# Design review: a minibinder for a WG repeat protein

The target is a WG repeat protein from Pseudomonadota.

Target sequence: MIDIYADIKSYTSLGDIEINQYVDCYSSELHGNFNVVVKEYTIPFPSNEKMFGYSLNNGVIVFSTTADGKIVSVGCNEDYKGKYKDKIYSGITMGELLALTSNQKILNGTIIVDDDYGMALTLPSPYNEIADYISHIPHDLELNEIYVSDYSFWDLNRK

Starting binder: NVIPLGQTPSYDTFVFRAERRGETDPERIVESFVNHIEKYADSPDLPEDAKREIKKFIREWRQ

Computed backbone of the complex, before any changes:
Amino acid sequence: MIDIYADIKSYTSLGDIEINQYVDCYSSELHGNFNVVVKEYTIPFPSNEKMFGYSLNNGVIVFSTTADGKIVSVGCNEDYKGKYKDKIYSGITMGELLALTSNQKILNGTIIVDDDYGMALTLPSPYNEIADYISHIPHDLELNEIYVSDYSFWDLNRK
Amino acid sequence: NVIPLGQTPSYDTFVFRAERRGETDPERIVESFVNHIEKYADSPDLPEDAKREIKKFIREWRQ
């Protein structure tokens, strides 16, 4: 059951929407409980792969699927209520994130914390384009989106 | 071994971020992504196979 209070579980789920689950498993809830906008997109390179983006209640929860409906990422905005490890939440400031985590890395306009490549916090514009180092980010900057996916391709220590 | 774009930070949000910026031209979005990932092509903080795929992706996009 989709829940804006559910824990953020790296690699696994956000809002109790599960990575690798098929969107059809949530069809009844999506139609009954949320204002859903669905958009088809083509990833133009290299394969012209088609994907679908779902936005629930103006982006409180978002998720993307493959053409056949397999969920590959789930994200949230600052109206989401669940937390990662009871402490990291969408809307957290950079200063709070630094205090609550042991390690932070910038990866392609996002922040990976504690070497957990199962989630990423997005950097708002313009820092998503210009921040090369954690020290470039103001401590009062709010990080207003969190995404869950399998980002292990980018993990130096992946098995 | 292809960059899993649907499972790449920032690029897997590609669908949602382009819409919010009003940018719908897929070629501009890919060019922006290429410009962001180019600095990772030689990064010691990435797996060797990821660096190879980044270099391949950039080369193929720009040819």

All structures and binding outcomes here are computed predictions, not measurements.

## Step 1: Tyr40Asn and Pro47Ile

In the presence of Tyr40Asn and Pro47Ile, predicted binding is greatly diminished, so the starting binder remains the parent, the design to build on. Its Tyr40 lies against target Leu107 and Asn108, and its Pro47 against target Trp154, Asp155, Leu156 and Arg158. The variant cannot be placed reliably, and either replacement could be responsible.

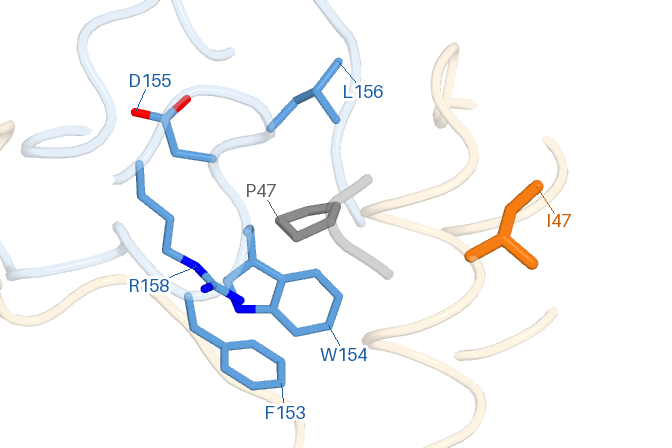
Pro47Ile overlaid on the parent's pose, with the old side chain gray, the new one orange, and target residues including Trp154 and Arg158 blue. Here and below, any dashes link polar atoms that lie close in one sampled model; only those that persist from model to model count as bonds in the text.

## Step 2: Pro47Glu and Glu60Trp

Once Pro47Glu and Glu60Trp are introduced, the modelled interaction weakens, and both are dropped. Binder Glu60 originally touches target Phe45. Glutamate at binder position 47 might repel target Asp155, but the variant's pose is too uncertain to tell.

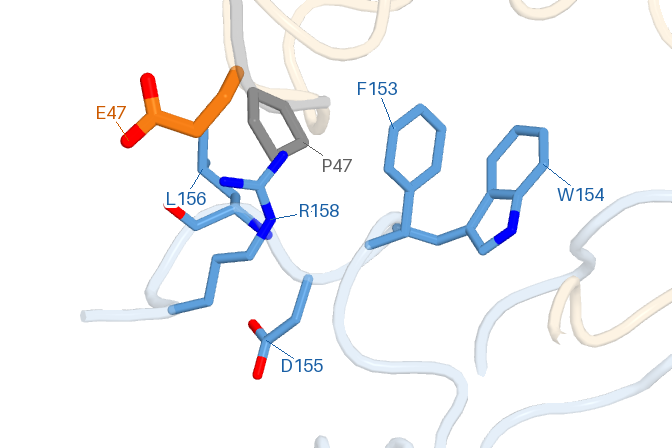
Pro47Glu overlaid on the parent's pose, near target Trp154, Asp155 and Arg158.

## Step 3: Ala50Arg

Predicted binding by the Ala50Arg variant trails that of the parent, so alanine stays. Arginine keeps the contact with target Phe153 and adds hydrogen bonds to the target backbone, but brings its positive charge close to target Arg158. Repulsion, along with a lost hydrogen bond from binder Ser10 to target Asn108, may outweigh those gains.

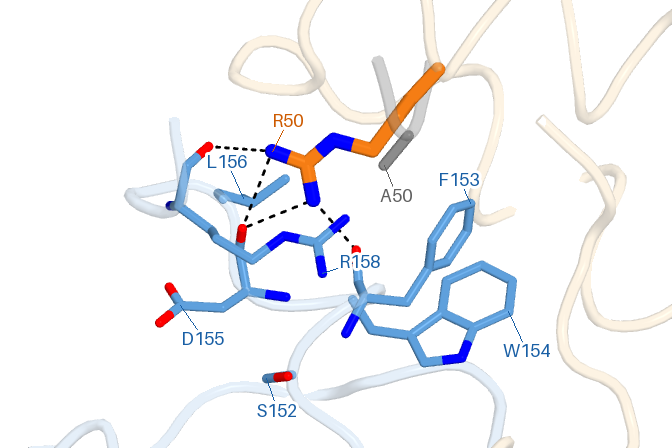
Ala50Arg with target Phe153, Asp155 and Arg158.

## Step 4: Tyr40Phe and Asp45Glu

With Tyr40Phe and Asp45Glu present, predicted binding is enhanced, and this variant becomes the parent. Binder Phe40 gives up tyrosine's hydrogen bond to the target Asn108 backbone and rests against target Asn108 and Gly109. Where binder Asp45 only grazes target Trp154 and Leu156, the longer Glu45 forms a salt bridge with target Lys105. The two contributions cannot be separated.

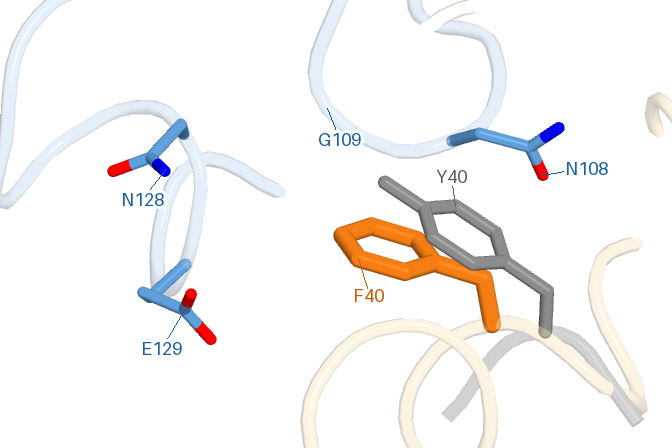
Tyr40Phe near target Asn108 and Gly109, with the old binder overlaid on the new pose.

## Step 5: Ser10Gly

Once Ser10Gly is introduced, the computed interaction weakens, and serine is retained. Serine hydrogen-bonds to the backbone of target Asn108, whereas glycine scarcely reaches that residue. Losing the hydroxyl probably matters, and glycine may also loosen the binder's first helix.

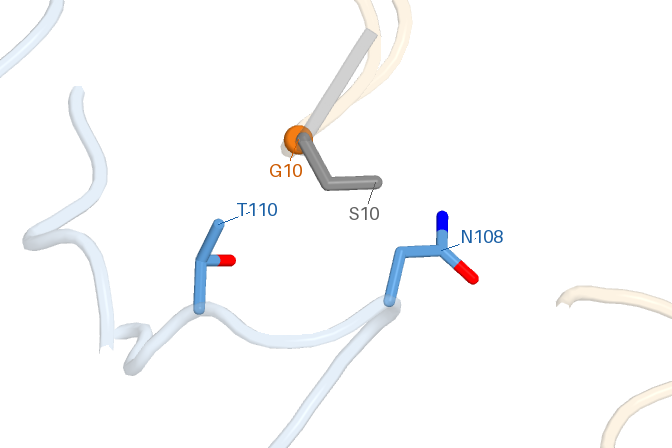
Ser10Gly beside target Asn108 and Thr110.

## Step 6: Glu60Asp

Predicted binding by the Glu60Asp variant resembles that of the parent, which is kept. Both side chains reach target Phe45 from the binder's third helix, suggesting that this contact tolerates a shorter acid.

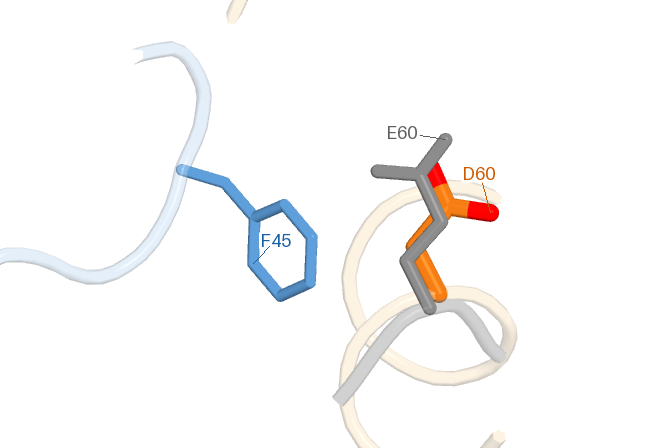
Glu60Asp beside target Phe45.

## Step 7: Leu5Asn and Glu60Asn

In the presence of Leu5Asn and Glu60Asn, modelled binding falls sharply, and neither is kept. The parent's Leu5, in its opening loop, contacts target Ile43, while its Glu60 meets target Phe45. Polar asparagine may be a poor partner for isoleucine, though no dependable pose supports this.

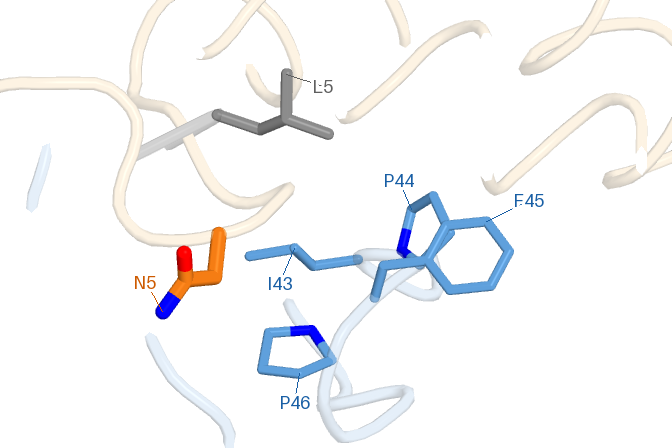
Leu5Asn overlaid on the parent's pose, near target Ile43 and Phe45.

## Step 8: Arg17Lys and Val30Ile

Once Arg17Lys and Val30Ile are introduced, the predicted interaction weakens greatly, and the parent stands. Its Arg17 forms a salt bridge with target Glu145, and its Val30 sits against target Pro44. The replacements preserve charge and hydrophobicity, so reach or shape may be at issue, but the variant has no trustworthy pose.

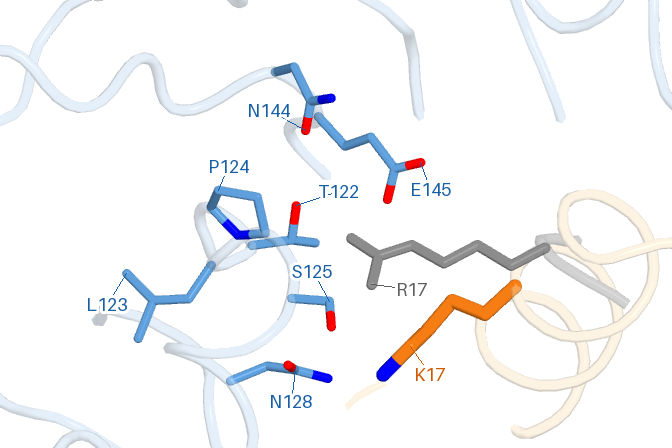
Arg17Lys overlaid on the parent's pose, near target Thr122 and Glu145.

## Step 9: Thr13Leu and Phe57Thr

Computed binding by the variant with Thr13Leu and Phe57Thr falls far behind the parent's, and both are discarded. Binder Thr13 lightly brushes target Thr122, Glu145 and Tyr147, while binder Phe57 meets target Phe45. Crowding by leucine and loss of aromatic packing are both plausible, with the variant's placement unresolved.

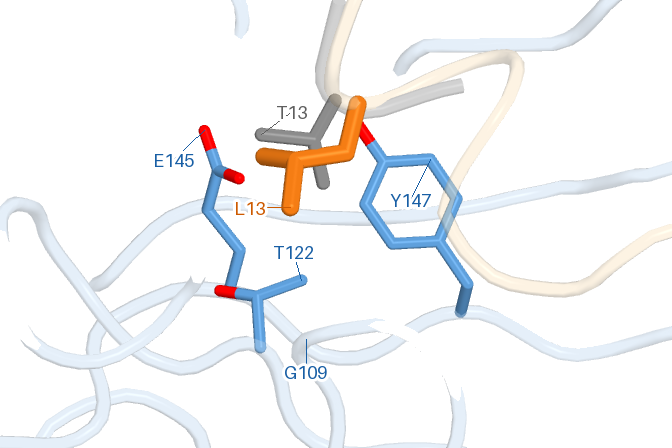
Thr13Leu with target Thr122, Glu145 and Tyr147.

## Step 10: Phe40Leu

In the presence of Phe40Leu, predicted binding is much diminished, so phenylalanine stays. Leucine still touches target Asn108 but loses target Gly109, and nearby binder His36 loses its hydrogen bond to target Glu129. In this pose, the flat ring may help seat the binder's second helix.

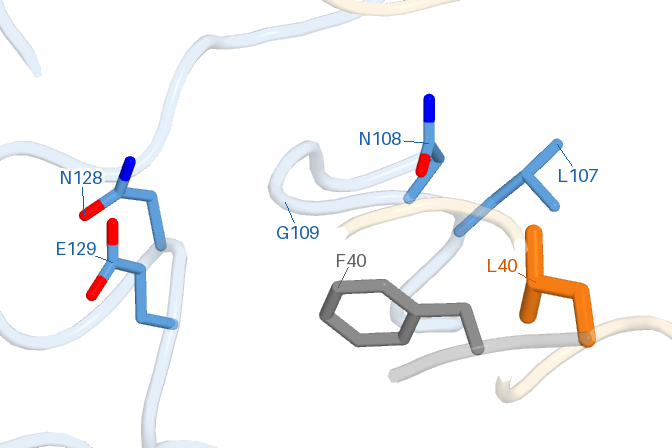
Phe40Leu with target Asn108, Gly109 and Glu129.

## Step 11: Asp12His

Once Asp12His is introduced, the modelled interaction strengthens greatly, making this variant the parent. In the binder's first helix, aspartate hydrogen-bonds to target Ser73 and touches target Tyr147; histidine instead lies against target Ile43 and Met51. A largely neutral ring plausibly suits these nonpolar side chains better than a carboxylate. The pose also shifts, bringing binder Val2 and Leu5 onto target Phe153, so the benefit may be spread across the interface.

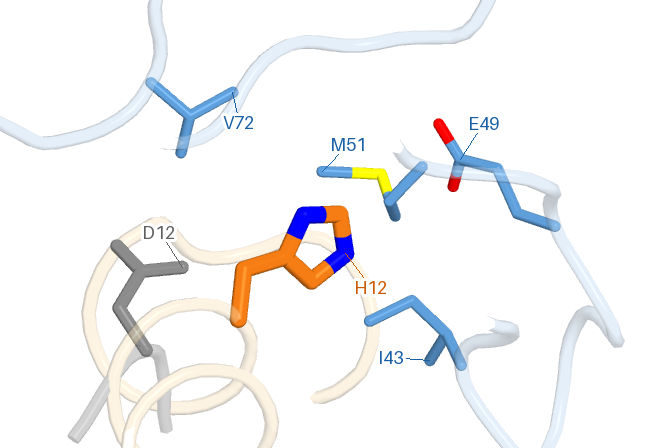
Asp12His near target Ile43 and Met51, with the old binder overlaid on the new pose.

## Step 12: Phe40Glu and Glu45Asp

Predicted binding by the variant with Phe40Glu and Glu45Asp is similar to the parent's, and neither is adopted. Binder Phe40 now touches target Leu107 and Trp154, and glutamate retains the tryptophan contact. Either acid at binder position 45 makes only glancing contact. The shifted pose seems to depend less on these positions.

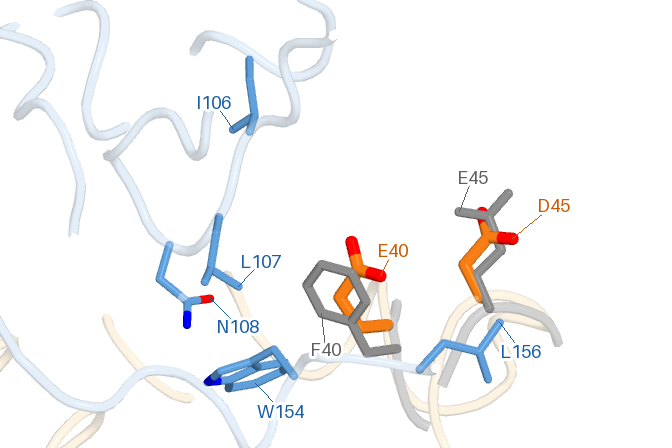
Phe40Glu and Glu45Asp with target Leu107, Trp154 and Leu156.

## Step 13: Pro9Ile and Ala50Val

With Pro9Ile and Ala50Val present, computed binding drops steeply, leaving the parent unchanged. Its Pro9 meets target Asp150 at the start of the first helix, and its Ala50 meets target Phe153. Branched side chains may fit these helical sites poorly, although no reliable pose emerges.

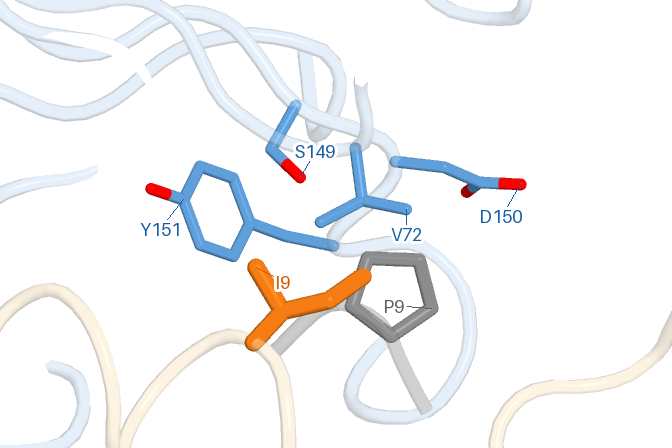
Pro9Ile with target Asp150 and Tyr151.

## Step 14: Phe16Ser and Ala50Leu

Once Phe16Ser and Ala50Leu are introduced, the predicted interaction weakens severely, and both are rejected. Binder Phe16 nestles against the target's strands, among residues including Tyr41, Gly53, Val62 and Tyr147. Serine would probably leave that space unfilled, while leucine could crowd target Phe153. The variant's uncertain pose settles neither point.

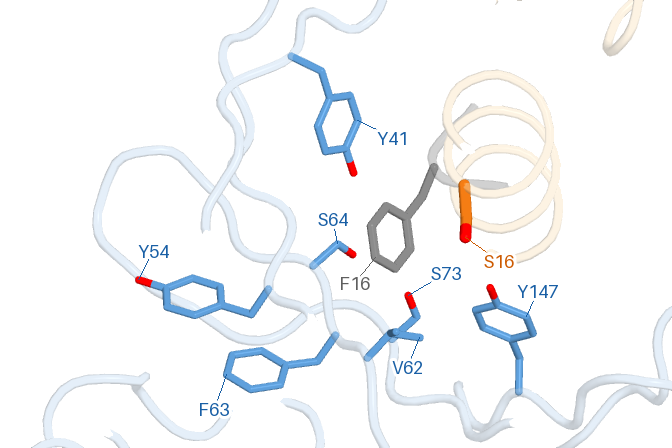
Phe16Ser overlaid on the parent's pose, among target Tyr41, Val62 and Tyr147.

## Step 15: Val15Glu and Ile37Ala

Modelled binding by the variant with Val15Glu and Ile37Ala trails the parent's by a wide margin, so neither carries forward. Binder Val15 covers target Tyr41, Ile43 and Pro44, of which glutamate keeps only Tyr41. Shortening binder Ile37 removes its contact with target Trp154. Lost hydrophobic packing at either site could explain the decline.

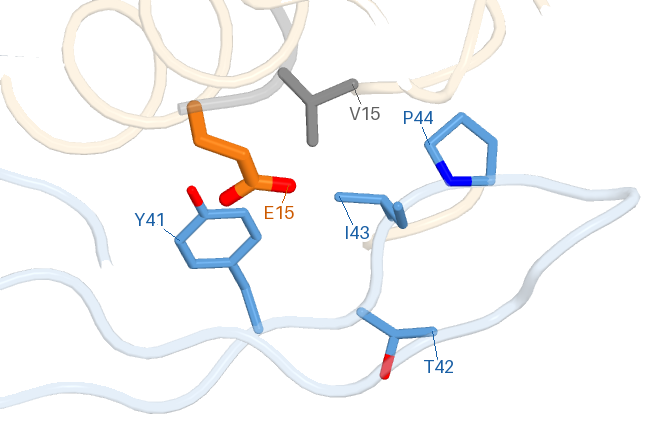
Val15Glu with target Tyr41, Ile43 and Pro44.

## Step 16: Leu5Trp

In the presence of Leu5Trp, predicted binding is strongly diminished, and leucine stays. Leucine rests on target Phe153, whereas tryptophan lies on target Ile43 in a shifted pose. Binder Val2 and Thr8 also leave target Phe153, suggesting that the bulky ring disrupts the loop's arrangement there.

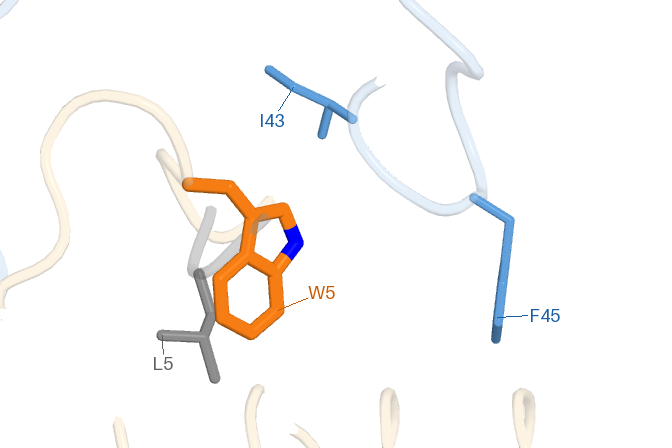
Leu5Trp near target Ile43 and Phe45, with the old binder overlaid on the new pose.

## The resulting design

The best design comes from step 11 and carries Asp12His, Tyr40Phe and Asp45Glu. Its interface is confidently modelled, and its predicted binding far surpasses that of the starting binder.

Final binder: NVIPLGQTPSYHTFVFRAERRGETDPERIVESFVNHIEKFADSPELPEDAKREIKKFIREWRQ

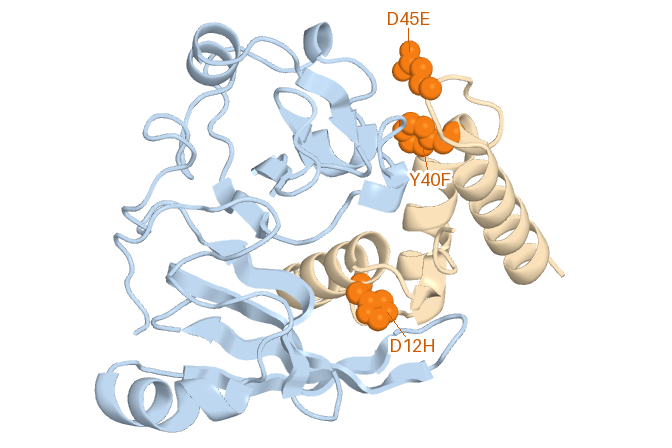
The final complex, with the target pale blue, the binder pale orange, and the changed side chains His12, Phe40 and Glu45 as orange spheres.

## What this target wants

Along the binder's first helix, the predictions favor histidine over aspartate at position 12, against target Ile43 and Met51; this is the only gain traced to a single replacement. The model also places hydrophobic Val15 and aromatic Phe16 against the target's strands. From the same helix, Ser10 hydrogen-bonds to target Trp154, Arg17 bonds to the backbone of target Asn108 and Gly109, and Arg20 pairs with target Glu145.

Around the target's aromatic residues, the predictions favor nonpolar partners: binder Leu5 and a small Ala50 at target Phe153, binder Ile37 at target Trp154, and binder Phe57 at target Phe45. Support for binder positions 15, 16, 17, 37 and 57, and for Pro9 and Pro47, comes from paired replacements and is less certain.

The predictions disfavor tryptophan at binder position 5, glycine at 10 and arginine at 50, and every variant that enlarges Ala50 fares worse. Position 60 accepts either acid in the earlier pose, while 40 and 45 appear tolerant in the later one, so preferences are worth rechecking whenever the pose moves.